The starting design is an 83-residue helical minibinder that rests against acyl carrier protein using its first and third helices. The structures described here are computed, and every gain, loss or lack of change is likewise an estimate from computation, with nothing measured.

Target sequence: MNKTIRDLLAKFGALPVAVDQIEDEADLYATGLSSFASVQLMLGIEEAFDIEFPDNLLNRKSFASIAAIERTVGMILDGRKVA

Starting binder sequence: SLPQLRRRLRRMLTKVQYLLNDFFEDSPAEQEIVRQVIAKFKRRVDAGEFDREGESLEEARGRVNGLAFKEMQEEIAKWKASQ

Computed backbone of the complex, before any changes:
């Protein structure tokens, strides 16, 4: 999961630093992630993990860090297991 | 199929608006620009303006989002210049 998210950040994040230098808990918005780049990242995550973000997770908190993205994707995947 | 493509593009545009509205939560003007551009692009999707055979869903999403983001950014810049 972590590697895939880092690859998506490299592809869509338009960040001014190498993604492998970003700590899992680092604030991505402070690092340079823009609103439009966050939307591109969201769509890339949906494609890569074959998920759809529910409305209540389409917010800034979900993309605030690599760790936040991992937790959010994990929650969505776990929700499928219950259904 | 082209009808399924149009439905997927409309759903994508709805999610784009939802996430951008959160980023712009304290800016009614930017939210309104996003709403107007999204509504315009939904009408263009329904009219078949983005229909293209042989294109993957990922390619279609990227093409449509690129155009929508460009228009949003241009309209936001025009609004800021007028303030």
């Amino acid at each position: 999961m972590n590697k895939t998210i880092r690859d998506l950040l490299a592809k869509f994040g338009a960040l001014p630093v190498a993604v492998d230098q970003i700590e899992d808990e680092a604030d991505l918005y402070a690092t340079g992630l823009s609103s439009f780049a966050s939307v591109q990242l969201m769509l890339g995550i949906e494609e890569a993990f074959d998920i759809e973000f529910p409305d209540n997770l389409l917010n800034r908190k979900s993309f605030a860090s690599i760790a936040a993205i991992e937790r959010t994707v994990g929650m969505i995947l776990d929700g499928r297991k219950v259904a | 199929s082209l009808p399924q493509l149009r439905r997927r593009l409309r759903r994508m545009l709805t999610k784009v608006q939802y996430l951008l509205n959160d980023f712009f939560e304290d800016s009614p003007a930017e939210q309104e620009i996003v709403r107007q551009v999204i509504a315009k692009f939904k009408r263009r999707v329904d009219a078949g303006e983005f229909d293209r055979e042989g294109e993957s869903l990922e390619e279609a999403r990227g093409r449509v989002n690129g155009l929508a983001f460009k228009e949003m950014q241009e309209e936001i810049a025009k609004w800021k210049a007028s303030q």

Helix 1 supplies most of the interface. Its M12, V16, L19 and L20 cover a hydrophobic stretch of the target that includes F36, V39, M42, L43, L58 and F63, while binder F23 lies beside target Y29. Charges flank this stretch: binder R11 and K15 meet the target's acidic E46, E52 and D55, and binder D22 and E25 meet its R60. From helix 3, F69, M72 and Q73 gather around target F36, and E58 and R61 sit near target E47. Each candidate is compared with the reference, meaning the best design so far, and all mutations are in the binder.

The first candidate, E25L, leaves the modelled interface about as good as before. In the loop after helix 1, E25 forms a salt bridge with target R60, whereas leucine finds no lasting partner. Binder D22 also loses its bridge to R60, and binder R61 gains one to target E46. The loop's charge pair appears dispensable, at least in this case, and the starting design remains the reference.

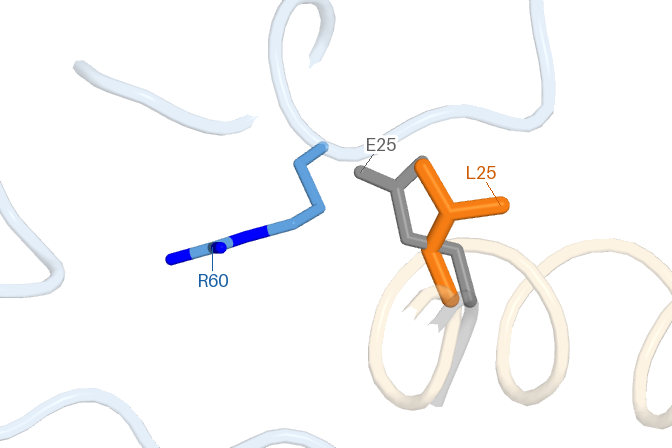
E25L beside target R60, with the old side chain in gray, the new one in orange and the target residue in blue. Throughout, dashed lines are the polar contacts of just the one model drawn; the text counts only contacts that most of the models share.

With E25I, the modelled interface deteriorates sharply. The bridge to target R60 goes again, but now contacts shift along helix 1: M12 leaves target L43, K15 and Y18 leave target L58, F23 picks up L58, and F24 meets target S35 and S38. Since leucine removes the same charge harmlessly, the likelier cause is isoleucine's beta-branched shape, which may alter the loop and the way the helix sits.

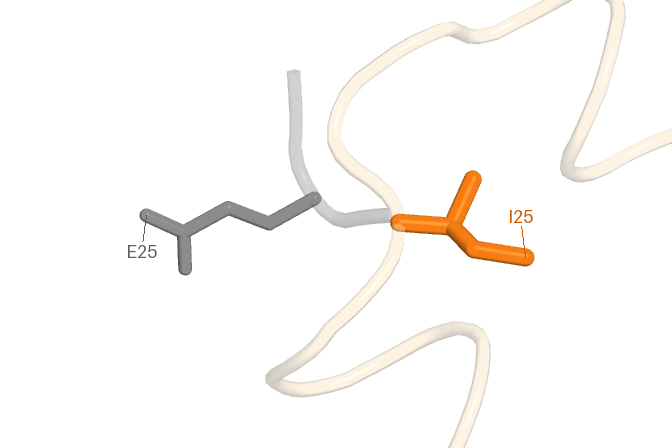
E25I, with the old binder laid onto the new pose.

E58A, in helix 3, is predicted to be advantageous. The glutamate makes a salt bridge with target K11 but also lies close to the like charge of target E47. Alanine gives up the bridge and rests against E47. Nearby, binder R61 gains a hydrogen bond to the backbone of target L43 and a bridge to target E46, and binder N65 reaches L43. Relieving the repulsion probably lets helix 3 settle closer. This candidate becomes the reference.

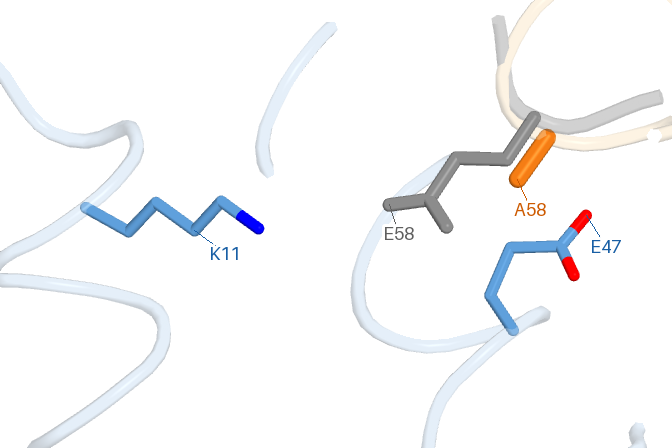
E58A with target K11 and E47.

The predicted effect of K15R is negative. In the reference, this helix 1 lysine lies against target E46 and L58 and pairs with the charge of E46. Arginine keeps that bridge, adds another to target E52 and hydrogen-bonds to the backbone of target F53, while binder R61 loses its bond to the L43 backbone. The larger group may disturb its surroundings, though the contacts alone do not clearly explain the decline. Lysine stays.

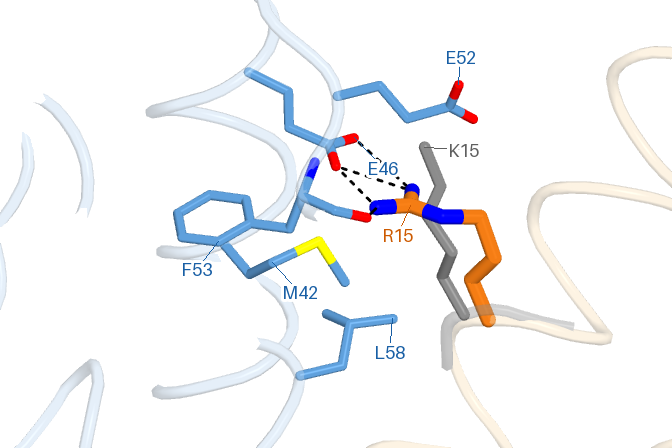
K15R among target M42, E46, E52, F53 and L58.

M12F is predicted to be severely damaging. Both side chains touch target L43 from helix 1, but with phenylalanine, binder R61 and N65 lose their hold on L43 and binder L19 parts from target M42. A rigid ring plausibly acts as a wedge where flexible methionine can mould itself to the space, so keeping a position hydrophobic is not enough.

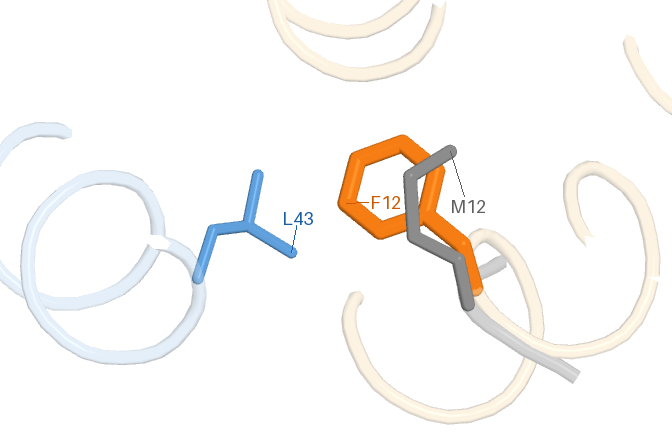
M12F against target L43.

F23Q, at the end of helix 1, makes the modelled interface deteriorate. The phenyl ring nestles among target Y29, S35, S38 and R60. Glutamine still touches Y29 and S35 and forms hydrogen bonds to Y29, S38 and R60, while binder F24 comes against S35. Polar groups must shed water to make such bonds, and here they apparently do not repay the loss of nonpolar packing.

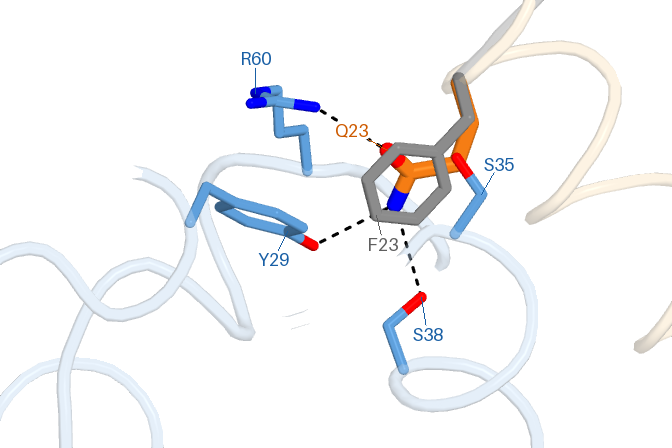
F23Q with target Y29, S35, S38 and R60.

Y18F is predicted to be tolerated, with no real gain. Either ring lies on target D55 and L58 from helix 1, which suggests that the tyrosine hydroxyl contributes little. The reference still carries only E58A.

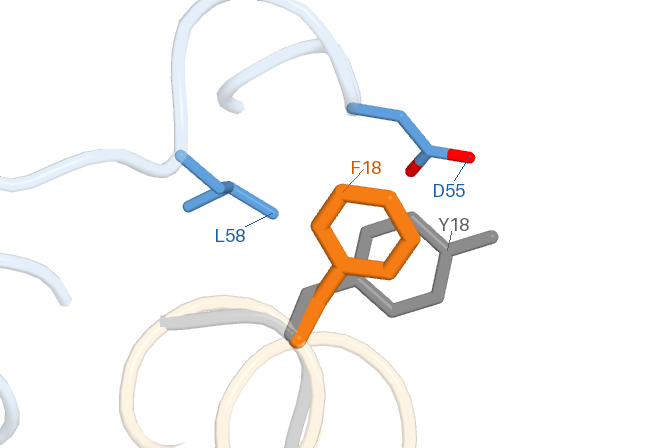
Y18F next to target D55 and L58.

For F23A, the predicted effect is negative. Alanine only grazes target S35 and R60 and no longer reaches Y29 or S38. Binder F24 gains a contact with target F36, but that seems too little to make up for the space the ring leaves empty.

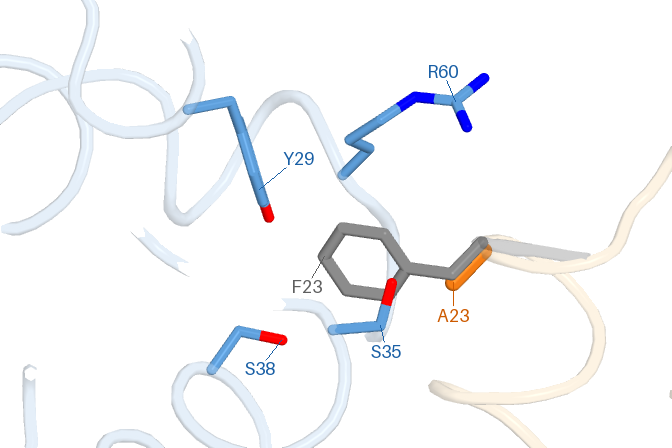
F23A and target residues Y29, S35, S38 and R60.

The modelled interface also deteriorates with F23Y. Tyrosine preserves the contacts with target Y29, S35 and R60 and loses the one with S38. The only chemical addition is a hydroxyl, so the site may lack either the room or a suitable partner for a polar tip on the ring.

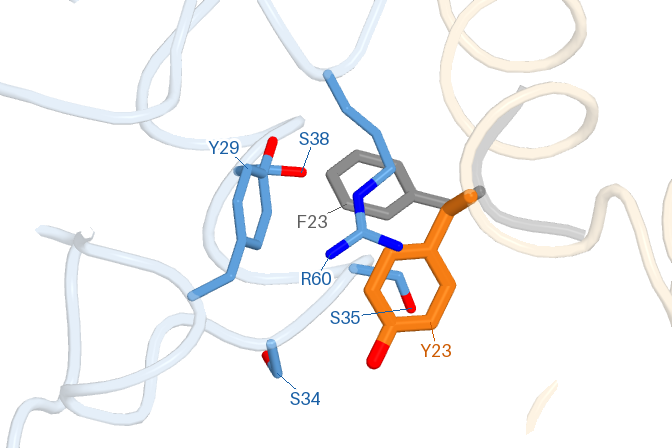
F23Y near target Y29, S34, S35, S38 and R60.

F23D has a strongly negative predicted effect. Aspartate hydrogen-bonds to target S35 and S38 and forms a salt bridge with R60, yet it abandons Y29, and binder L19 loses target M42. A short, charged side chain probably pays heavily for partial burial while covering little of the surface that phenylalanine does. None of these replacements for F23 is kept.

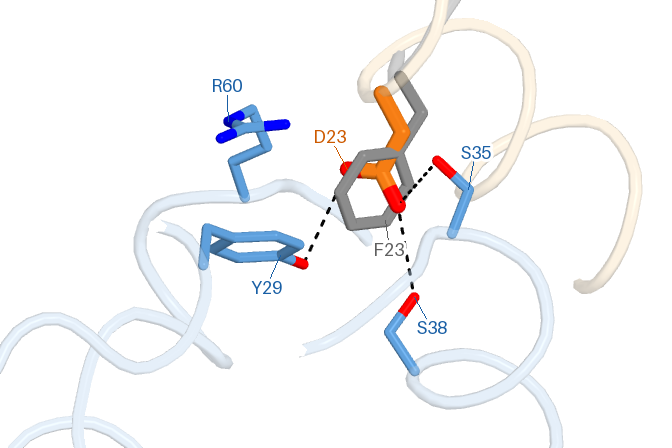
F23D alongside target Y29, S35, S38 and R60.

D22P is predicted to be highly damaging. In the reference, D22 touches target N59 and R60 and hydrogen-bonds to the R60 backbone. Proline hardly reaches R60, and neighbouring binder F23 slips off target S38. Proline lacks the amide hydrogen that a helix uses and restricts the backbone, so distortion near the end of helix 1 is a likely cause.

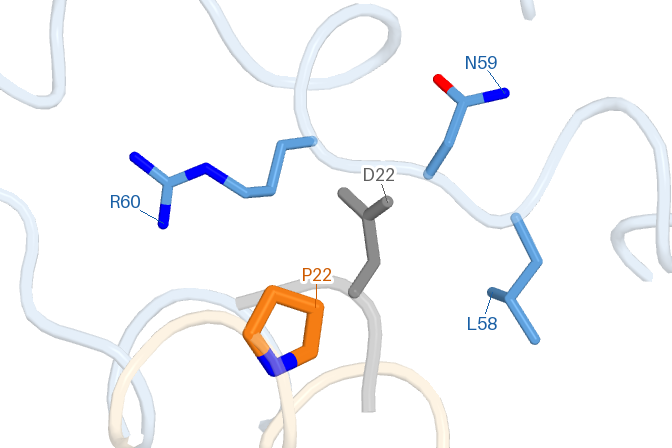
D22P with target L58, N59 and R60.

With Y18I, the modelled interface improves. Isoleucine touches the same target residues as tyrosine, D55 and L58, and binder K15 now also lies against target E52. Because phenylalanine makes no difference here, the benefit seems to come from exchanging the ring for a compact aliphatic group, which may fit better beside L58. The design with E58A and Y18I becomes the reference.

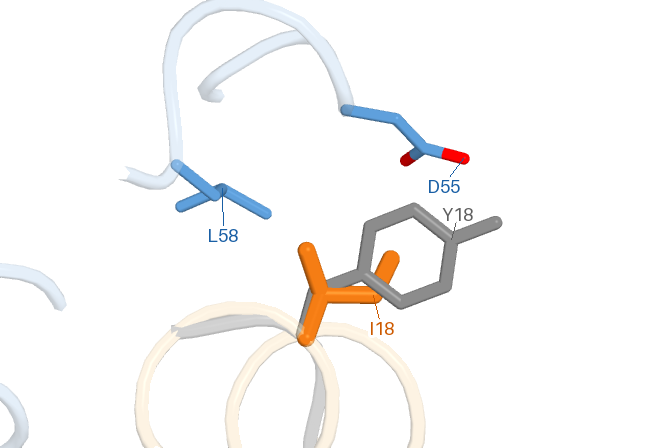
Y18I against target D55 and L58.

N65Y, in helix 3, has an essentially neutral predicted effect. Asparagine touches only target L43, whereas tyrosine also reaches V39 and Q40 and hydrogen-bonds to the backbone of F36. However, binder F69 loses those same V39 and Q40 contacts, and binder L19 loses target M42. The new ring appears largely to take over surface that was already covered, and it is not carried forward.

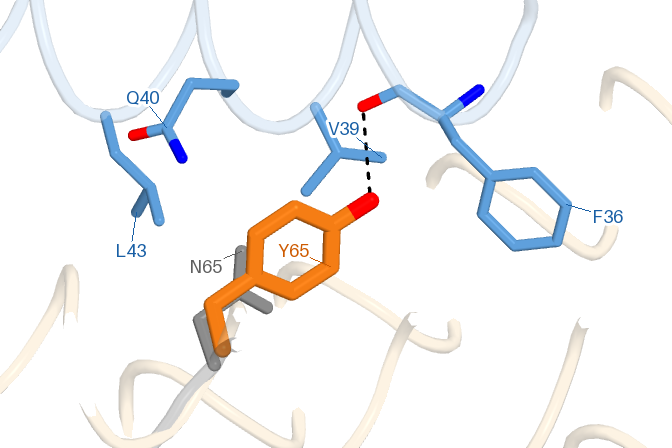
N65Y among target F36, V39, Q40 and L43.

F23M is predicted to be tolerated. Methionine holds on to target Y29, S35 and R60, though not S38. Meanwhile, binder F24 gains S35 and binder D22 loses its bridge to R60. Tyrosine also gives up S38 and fares worse, so that contact is unlikely to be decisive. What methionine shares with phenylalanine is a sizeable side chain without a strongly polar group, which is probably what the site needs. The reference keeps F23.

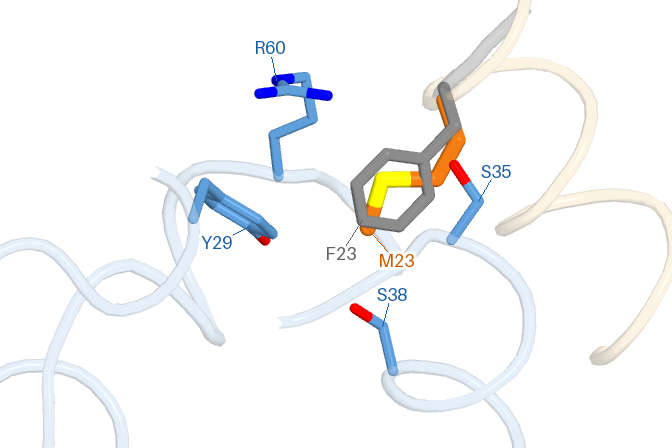
F23M beside target Y29, S35, S38 and R60.

The charge reversal D22K neither improves nor worsens the modelled interface appreciably. Lysine stays against target N59 but loses aspartate's salt bridge and backbone hydrogen bond with target R60, and binder E25 no longer lies closely against R60. These polar links thus seem to be optional, which supports reading the proline result as a backbone problem. The reference is unchanged.

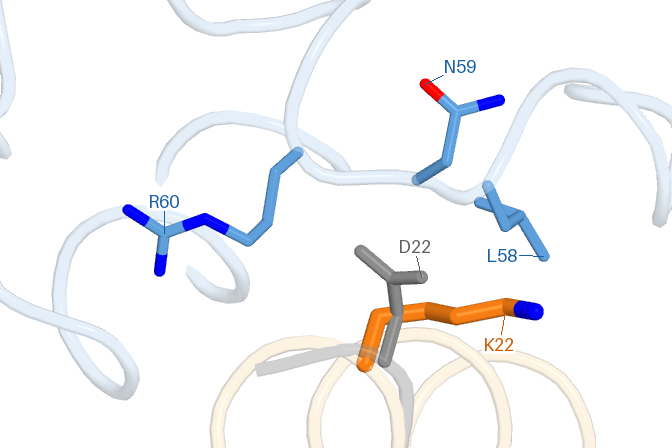
D22K near target L58, N59 and R60.

K15Y causes the modelled interface to deteriorate greatly. In the current reference, lysine bridges to both target E46 and E52 and lies along E52 and L58. Tyrosine retains only L58. The losses spread, with binder R11 and I18 letting go of target D55 and binder E25 losing its packing against target R60. A bulky neutral ring presumably can neither complement this acidic patch nor fit where the slender lysine does.

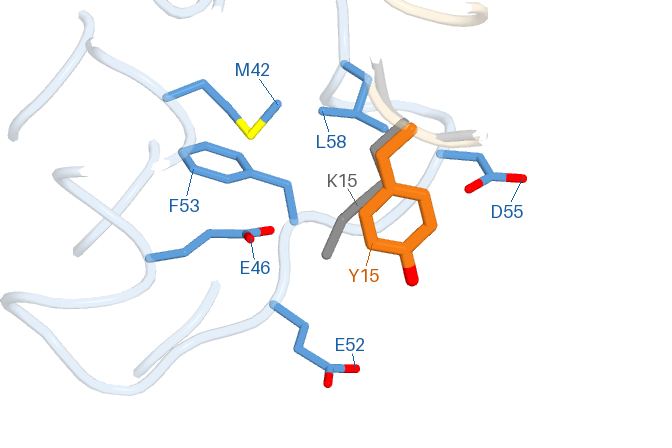
K15Y among target M42, E46, E52, F53, D55 and L58.

The best design of the series carries E58A and Y18I. Its modelled interface is much improved over the start and is predicted with confidence.

Final binder sequence: SLPQLRRRLRRMLTKVQILLNDFFEDSPAEQEIVRQVIAKFKRRVDAGEFDREGESLAEARGRVNGLAFKEMQEEIAKWKASQ

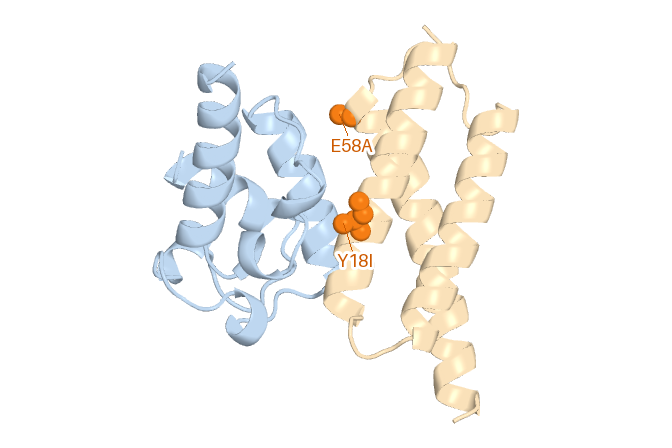
The whole final complex, with the target in pale blue, the binder in pale orange and the side chains of I18 and A58 as orange spheres.

For this target, the predictions favor a helix that lays a nonpolar face across V39, M42, L43 and L58, with a second helix helping to cover F36. Binder V16, L19, L20 and F69 supply much of that surface, although their importance is inferred from contacts, as none is varied. Around them, side-chain shape appears to matter: binder position 12 prefers methionine to phenylalanine, position 18 prefers isoleucine to either ring tried, and position 23 wants a large nonpolar residue such as phenylalanine or methionine.

Among the charged positions, the predictions favor lysine at binder position 15, facing target E46 and E52, over both arginine and tyrosine. At binder position 58, they favor small, neutral alanine over an acid next to target E47. The binder's acids at 22 and 25 can each be replaced, but proline at 22 and isoleucine at 25 are best avoided, as are small, polar or charged residues at 23. Extra hydrogen bonds and salt bridges bring no predicted benefit here when they come at the cost of existing packing or a neighbour's contacts.